Side-chain swaps in a nanobody against a Pseudomonadota apoptosis inducing membrane protein

Target, the apoptosis inducing membrane protein or one domain of it: MAKYITLDTANDGNVHINTDQILYAETASSTAGDIYLSNGTHKLTVTGTGLTSGFAENVNTALVTAAETSWTNAAVAVSKDGGLVFTSIAIGTV

Starting nanobody, numbered sequentially rather than by an antibody scheme: QVQLQESGGGLVQAGGSLRLSCAASGSIDRSYAMGWYRQAPGKQRELVAVIFLSRTYYADSVKGRFTISRDNAKNTVYLQMDSLRPEDTAVYYCNAQNLVRGGPSYWGQGTQVTVSS

The predicted pose of the binder on its target:
Amino acid sequence: MAKYITLDTANDGNVHINTDQILYAETASSTAGDIYLSNGTHKLTVTGTGLTSGFAENVNTALVTAAETSWTNAAVAVSKDGGLVFTSIAIGTV
Amino acid sequence: QVQLQESGGGLVQAGGSLRLSCAASGSIDRSYAMGWYRQAPGKQRELVAVIFLSRTYYADSVKGRFTISRDNAKNTVYLQMDSLRPEDTAVYYCNAQNLVRGGPSYWGQGTQVTVSS
């Protein structure tokens, strides 16, 4: 069964991303975070605020949690712990 | 602390194969991305392959020829190198980084791979 992480964004709603398509995440700045995709060509850029307080860590934790879950539960919410705000998500080129 | 030890390098003819191993000491779990980098003389170190949670990425120059894999029970990551070319000649370095907690990358000392024509 496919597993997802979800990001609750102000502009794009609650976005579901299939974990099979994700390599891992990195924090780019306080207002931008990148989720690198497994194809090696594209990334998702998350626009927000407070992202240096744990964007990469929170996304990568959700990926580990999704991989460790023995349930058929397919979705793990990305935590906003640290005061993170997610505003929007756009696809880009690495 | 994590310490990484590469092995399996050597001299091989073009078209041949090698398998590199990187044994980790210390606690490596699913939170770590593990990878291989290489550095040829006079060039900057470049990413070859990375694995995180069974997901892999390869540099375009090695895609289809190299395969990264990981044995969590042995705390070991491998690089299977097939169809080797003289351009693959380099020192190959193992890397590990905790992507959940962050912190420093850990590097091995490197293993020489030399591909003769």
């Amino acid at each position: 069964m496919a597993k997802y992480i979800t990001l609750d964004t102000a502009n794009d709603g609650n976005v579901h991303i299939n974990t099979d398509q994700i390599l891992y995440a990195e924090t780019a700045s306080s207002t931008a975070g990148d989720i690198y995709l497994s194809n090696g060509t594209h990334k998702l850029t998350v626009t927000g605020t407070g992202l240096t307080s744990g964007f990469a860590e929170n996304v990568n934790t959700a990926l580990v949690t999704a991989a460790e879950t023995s349930w058929t539960n397919a979705a793990v919410a990305v935590s906003k712990d640290g005061g993170l705000v997610f505003t929007s998500i756009a696809i880009g080129t690495v | 602390q994590v310490q990484l030890q590469e092995s399996g390098g050597g001299l091989v003819q073009a078209g041949g194969s090698l398998r590199l191993s990187c044994a980790a000491s210390g606690s490596i779990d699913r939170s770590y991305a593990m990878g291989w980098y290489r550095q040829a003389p006079g060039k900057q170190r470049e990413l070859v392959a990375v694995i995180f949670l069974s997901r892999t990425y390869y540099a375009d120059s090695v895609k289809g020829r190299f395969t990264i894999s990981r044995d969590n029970a042995k705390n070991t990551v491998y690089l299977q190198m097939d169809s080797l070319r003289p351009e693959d000649t380099a020192v190959y370095y193992c890397n590990a980084q905790n992507l959940v907690r962050g912190g420093p990358s850990y590097w091995g000392q490197g293993t020489q791979v030399t591909v003769s024509s």

All structures and effects on binding here are a model's predictions, presumably reasonable, and none was measured.

The first candidate put arginine in place of the binder's Ser31, which grazed target Val64 from CDR1. Compared with the reference, the best design so far and here the starting one, its predicted binding was judged about equivalent. Arg31 rested more fully against Val64, apparently to little advantage, and serine stayed.

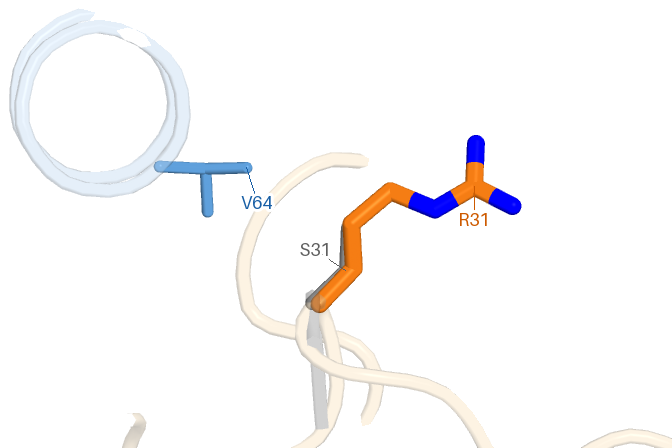
Arginine in place of Ser31 near Val64, with the old side chain gray, the new one orange and target residues blue. Dashes in these pictures mark polar contacts in a single prediction; the discussion ignores those that don't recur across predictions.

Methionine was tried in place of Leu53, a CDR2 residue lying against the target's helical Leu63, Val64 and Ala67. Next to the reference, this variant was predicted to bind worse. It could not be placed reliably. Methionine is also hydrophobic, so leucine's compact, branched shape may have mattered.

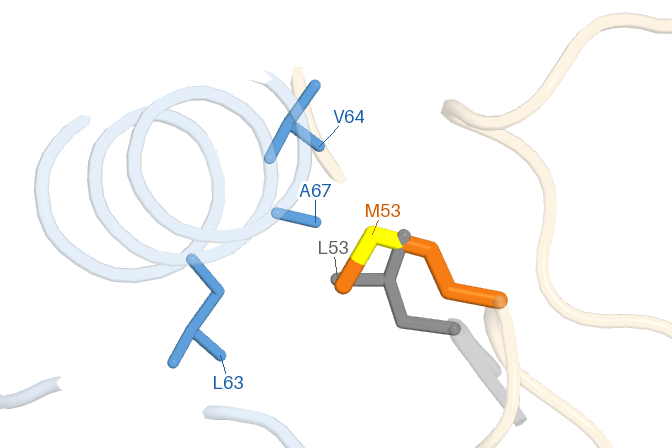
Methionine in place of Leu53, with target Leu63, Val64 and Ala67.

Aspartate went in place of Val100, which sat in CDR3 against target Asn60 and Thr61. Predicted binding deteriorated sharply, and the binder's position became uncertain. A carboxylate is costly to shield from water, and this one may also have been repelled by the target's nearby Glu57.

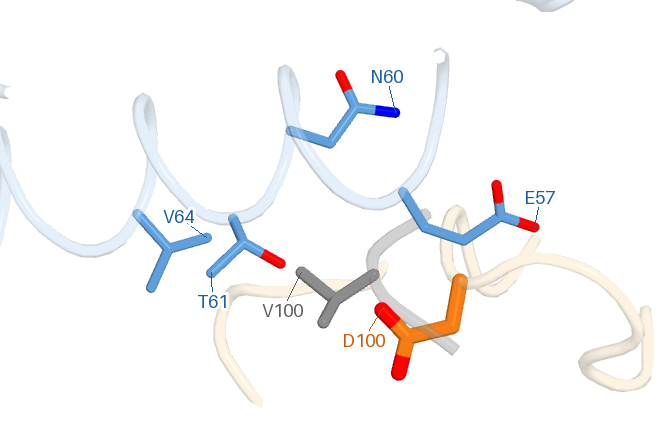
Aspartate in place of Val100, overlaid on the reference pose with target Glu57, Asn60, Thr61 and Val64.

The next candidate had isoleucine in place of Leu99. This CDR3 leucine touched target Tyr24 and Asn60, and its backbone hydrogen-bonded to Asn60. Applied to this binder, the swap was predicted to be detrimental. No dependable arrangement emerged to explain it, though moving the branch toward the backbone may have disturbed the fit in this version of the loop.

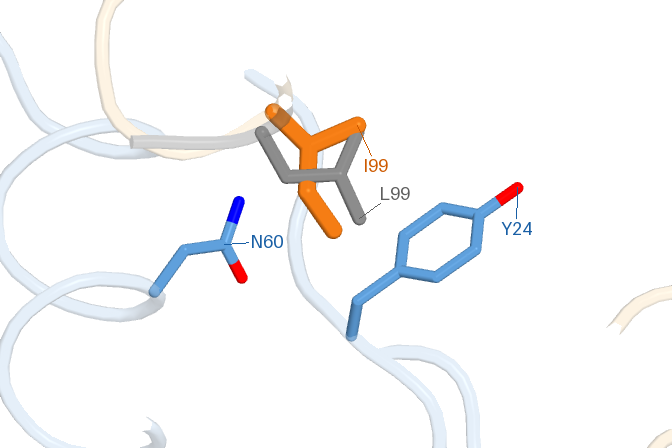
Isoleucine in place of Leu99, with target Tyr24 and Asn60.

Three CDR2 swaps came together: leucine in place of Phe52, tyrosine in place of Leu53 and asparagine in place of Thr56. On the target, Phe52 met Tyr24 and Leu63, Leu53 met Leu63, Val64 and Ala67, and Thr56 brushed Leu23 and Ser38. Following these swaps, the modelled complex was much less stable, with no trustworthy geometry. Reshaping neighbouring hydrophobic contacts was a plausible cause, but no single swap could be blamed.

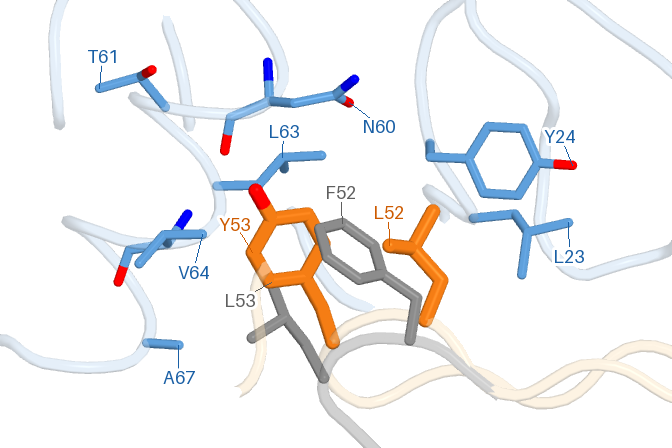
Leucine in place of Phe52 and tyrosine in place of Leu53, overlaid on the reference pose near target Tyr24, Leu63, Val64 and Ala67.

Glycine was put in place of Ser54, a CDR2 residue without lasting contact with the target. Its predicted binding was judged better, and this candidate became the reference. Gly54 made no lasting contact either, and the binder's Phe52 lost touch with target Leu63, so the contacts did not explain the gain. Glycine may have let the loop turn more comfortably.

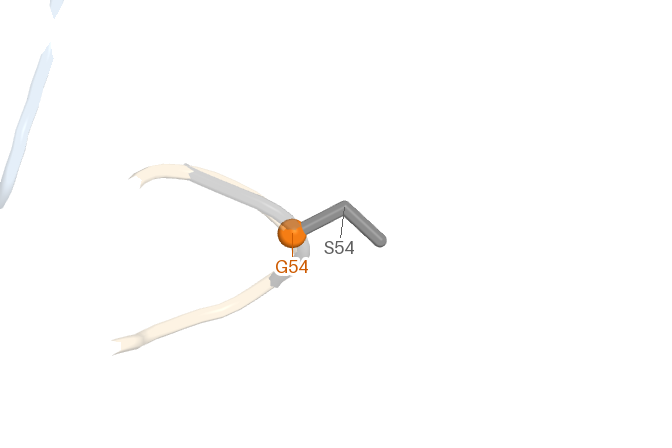
Glycine in place of Ser54, with no target residue near enough to draw.

Leucine went in place of Arg55, which lay against target Thr19 and hydrogen-bonded to its backbone from CDR2. Next to the reference, the variant was predicted to bind far worse, and its placement was unreliable. Leucine's side chain cannot donate a hydrogen bond, and a wholly nonpolar group probably suited this partly polar site badly.

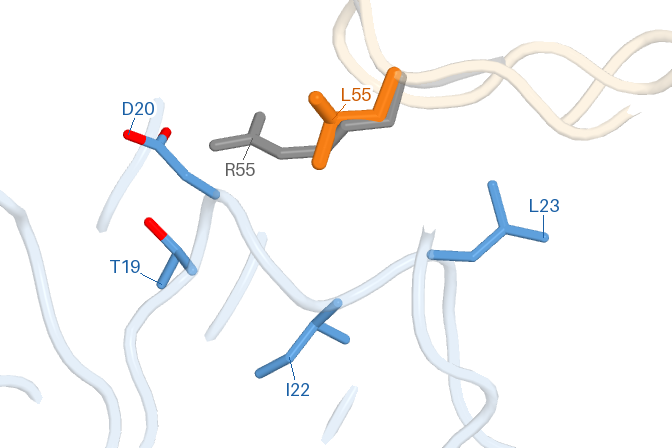
Leucine in place of Arg55, with target Thr19, Asp20, Ile22 and Leu23.

Glycine was tried in place of Arg30, which stretched from CDR1 across target Val64, Ala67 and Glu68. Relative to the reference, predicted binding declined. Gly30 only skimmed Val64. Removing the whole side chain probably left this stretch of helix uncovered, and may have loosened the loop.

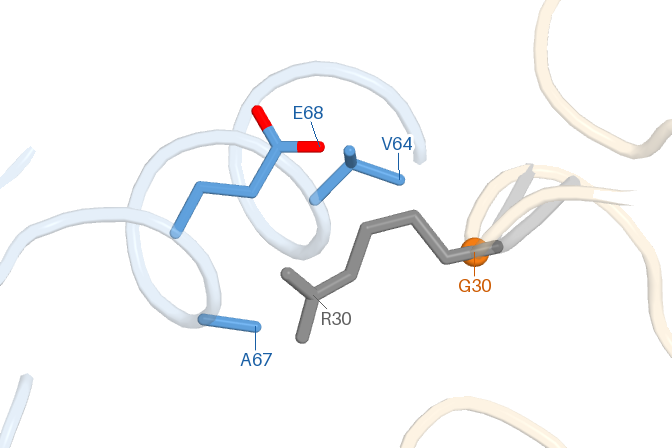
Glycine in place of Arg30, with target Val64, Ala67 and Glu68.

Another candidate combined threonine in place of Ser31, glycine in place of Phe52 and methionine in place of Leu53. Ser31 had grazed target Val64, Phe52 had leaned on target Tyr24, and Leu53 had covered the patch around target Leu63. The set was predicted to be highly detrimental, and yielded no credible arrangement. Met53 had already fared poorly alone, and losing the ring at 52 could have added a cavity, though the effects were not separable.

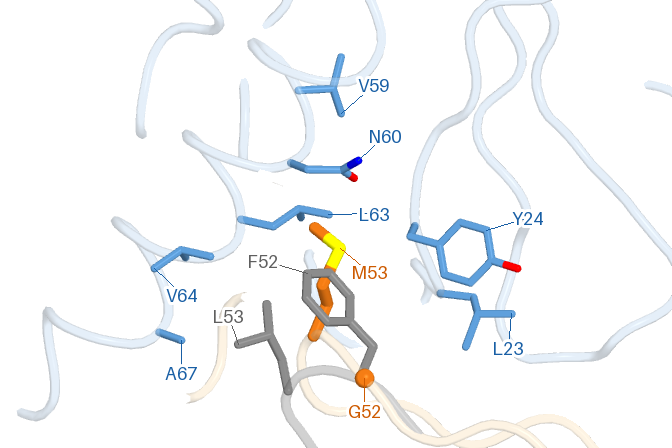
Glycine in place of Phe52 and methionine in place of Leu53, overlaid on the reference pose near target Tyr24, Leu63, Val64 and Ala67.

Tryptophan went in place of Leu53, again the binder's contact with target Leu63, Val64 and Ala67. Following this swap, the modelled complex was far less stable. The binder had no well-defined position, perhaps because the broad indole ring could not fit where leucine had.

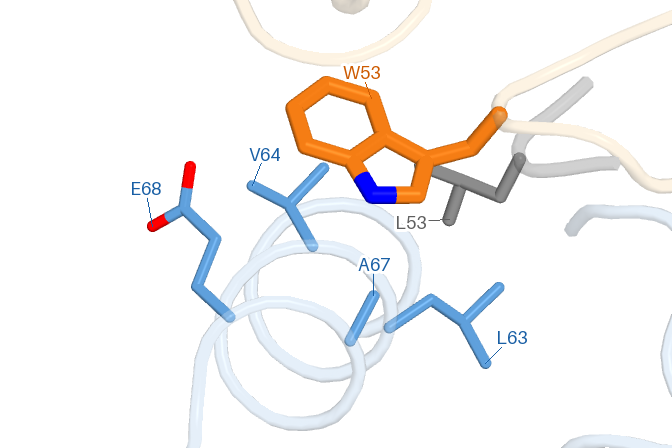
Tryptophan in place of Leu53, with target Leu63, Val64, Ala67 and Glu68.

Tyrosine was put in place of Arg30, whose long chain ran along target Val64, Ala67 and Glu68. Its predicted binding was judged much worse, and its contacts could not be read with confidence. A rigid ring may have been unable to settle against the helix as a flexible chain could.

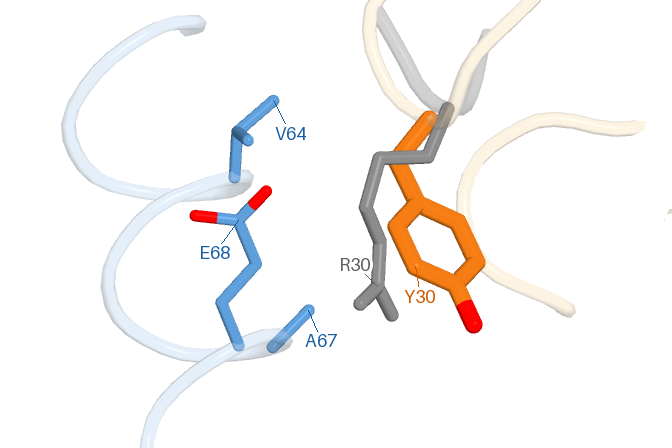
Tyrosine in place of Arg30, with target Val64, Ala67 and Glu68.

Isoleucine was tried in place of Phe52, the aromatic neighbour of target Tyr24. Next to the reference, this variant was predicted to bind far worse. No reliable geometry resulted. Since isoleucine is hydrophobic too, the site seemed to need phenylalanine's flat ring or its reach.

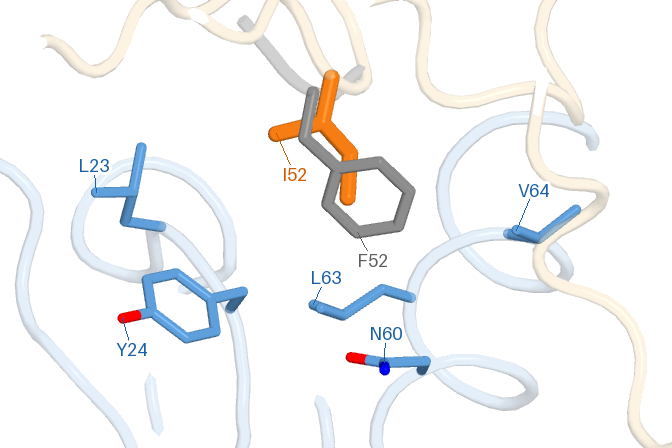
Isoleucine in place of Phe52, with target Leu23, Tyr24, Asn60, Leu63 and Val64.

Arginine went in place of Gln97, a CDR3 residue that did not consistently reach the target. Predicted binding improved greatly, and the candidate became the reference. Arg97 hydrogen-bonded to target Tyr24 and formed a salt bridge with Glu26 on the same strand. The longer, positive side chain likely paid off by reaching an acidic group that glutamine had left unused.

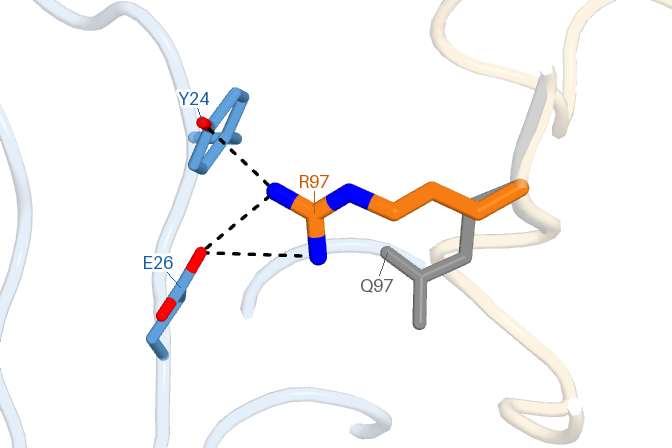
Arginine in place of Gln97, with target Tyr24 and Glu26.

Threonine was put in place of Arg55, which now hydrogen-bonded to target Thr19 and to the backbone of Thr19 and Ile22. The swap was predicted to be roughly neutral, and arginine stayed. Thr55 gave up those bonds but nestled against target Leu23 and Ser38, while the binder's Phe52 regained target Leu63. These contacts may have offset the loss. Threonine is smaller and more polar than the leucine tried earlier, although the reference had also changed since then.

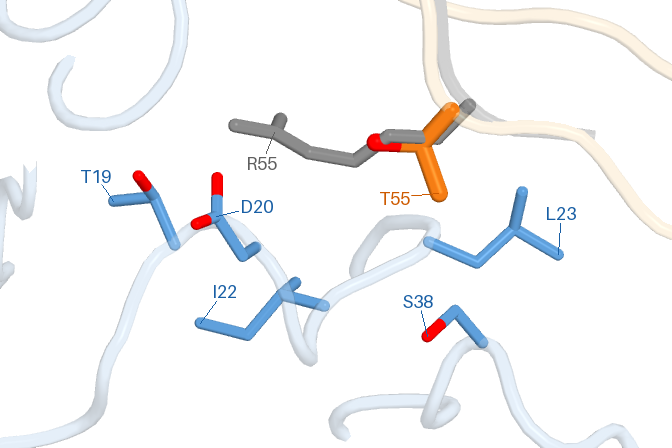
Threonine in place of Arg55, with target Thr19, Asp20, Ile22, Leu23 and Ser38.

Asparagine went in place of Leu99, which still contacted target Tyr24 and Asn60. Following this swap, the modelled complex was much less stable. Asn99 kept the contact and backbone hydrogen bond with Asn60 but lost Tyr24. That suggested that nonpolar cover for the tyrosine ring was an important job of this side chain.

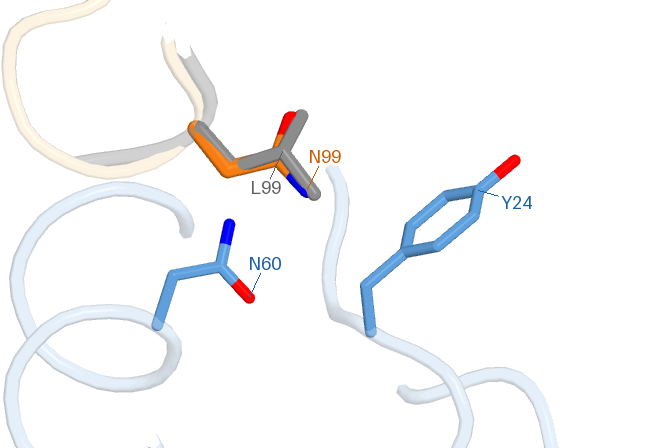
Asparagine in place of Leu99, with target Tyr24 and Asn60.

Valine was tried in place of Arg30, which in this reference lay against target Ala67 and Glu68. Its predicted binding was judged about equivalent, and arginine was retained. Val30 made only glancing contact with target Val64 and Glu68. Positive charge therefore seemed dispensable here. Together with the glycine and tyrosine results, this hinted that some side chain was useful but a bulky ring was not.

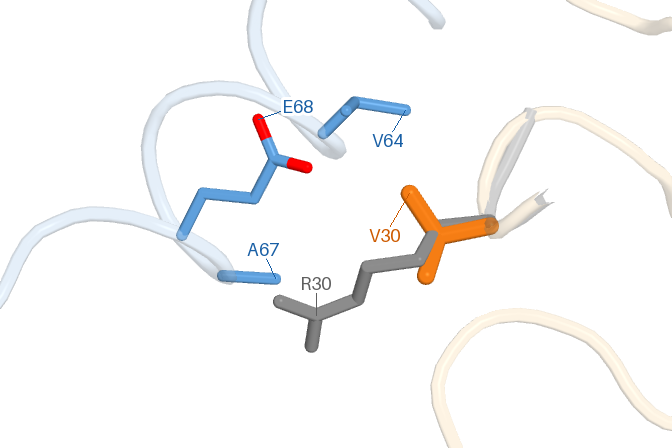
Valine in place of Arg30, with target Val64, Ala67 and Glu68.

The next candidate carried glutamine in place of Leu53, phenylalanine in place of Arg97 and methionine in place of Arg101. On the target, Leu53 covered Leu63, Val64 and Ala67, Arg97 bonded to Tyr24 and Glu26, and Arg101 brushed Glu57 from CDR3. Next to the reference, the variant was predicted to bind far worse, with no dependable placement. It made a hydrophobic contact polar and removed positive charges near target glutamates, and either could have contributed.

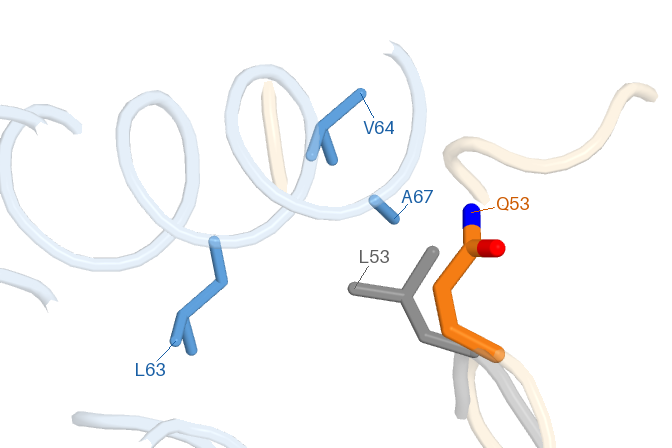
Glutamine in place of Leu53, overlaid on the reference pose with target Leu63, Val64 and Ala67.

Another had lysine in place of Arg55, isoleucine in place of Leu99 and lysine in place of Gly102. Arg55 bonded to target Thr19 and Ile22, Leu99 met target Tyr24 and Asn60, and Gly102 in CDR3 just reached target Glu57. Predicted binding improved, and all three swaps entered the reference.

Lys55 kept the hydrogen bonds to the backbone of target Thr19 and Ile22 and added contact with Leu23, while Ile99 preserved leucine's contacts. Lys102 lay along target Glu57, formed a salt bridge with it and hydrogen-bonded to the backbone of target Thr52. Elsewhere, the binder's Ala33 met target Tyr24 and its Phe52 met target Leu63 and Val64, but Arg97 lost its bond to Tyr24. The new salt bridge was an attractive explanation, though no variant isolated it. Ile99 had hurt on its own in the starting design, so it may have been either accommodated or outweighed here.

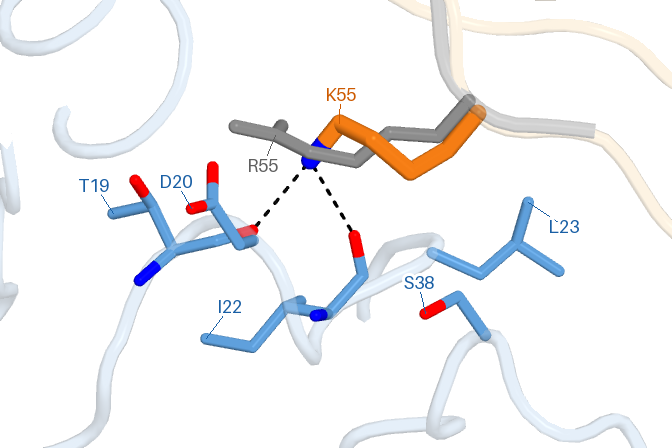
Lysine in place of Arg55, with target Thr19, Asp20, Ile22, Leu23 and Ser38.

Phenylalanine went in place of Leu53, still seated on target Leu63, Val64 and Ala67. The swap was predicted to be strongly detrimental. Phe53 kept Val64 and Ala67 but exchanged Leu63 for Glu68, and the binder's Arg97 recovered its hydrogen bond to target Tyr24. The ring appeared to have shifted from the hydrophobic patch toward a charged residue, consistent with a site that suited leucine's shape.

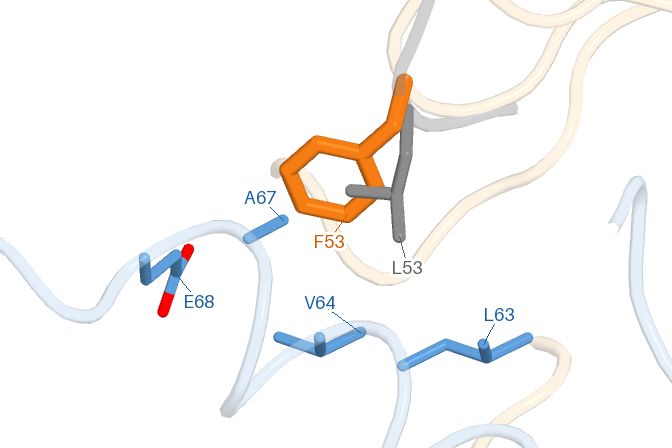
Phenylalanine in place of Leu53, with target Leu63, Val64, Ala67 and Glu68.

The best design overall carried Gly54, Lys55, Arg97, Ile99 and Lys102. It was predicted to bind far better than the starting nanobody, with a confidently modelled interface.

Final sequence: QVQLQESGGGLVQAGGSLRLSCAASGSIDRSYAMGWYRQAPGKQRELVAVIFLGKTYYADSVKGRFTISRDNAKNTVYLQMDSLRPEDTAVYYCNARNIVRKGPSYWGQGTQVTVSS

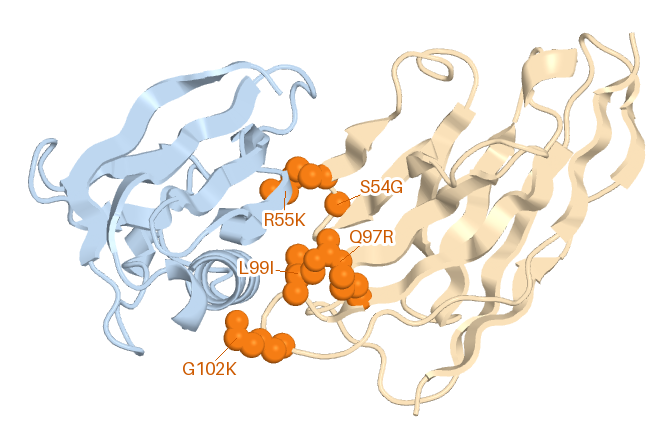
The whole final complex, target pale blue and binder pale orange, with side chains that differ from the start as orange spheres.

For this target, the predictions favor a closely fitted hydrophobic centre. They favor phenylalanine at binder position 52, against target Tyr24, Leu63 and Val64, and leucine at 53, against Leu63, Val64 and Ala67. Position 99 appears to need a branched nonpolar side chain on target Tyr24, with isoleucine acceptable only in the combination tested, and valine suits position 100 beside target Asn60 and Thr61. The binder's Ala33, Val50 and Tyr57 added contacts around target Leu23 and Tyr24 but were never varied.

Around that centre, the predictions favor positive side chains that reach target glutamates: arginine at 97 for Glu26 and, less certainly, lysine at 102 for Glu57. They also favor glycine at 54. There is more latitude at 55, where arginine or lysine can bond to the target backbone and threonine can substitute other contacts, and at 30, where arginine or valine serves. They disfavor aromatic rings at 30 and 53, methionine at 53, glycine at 30, loss of the ring at 52, leucine at 55, asparagine at 99 and aspartate at 100.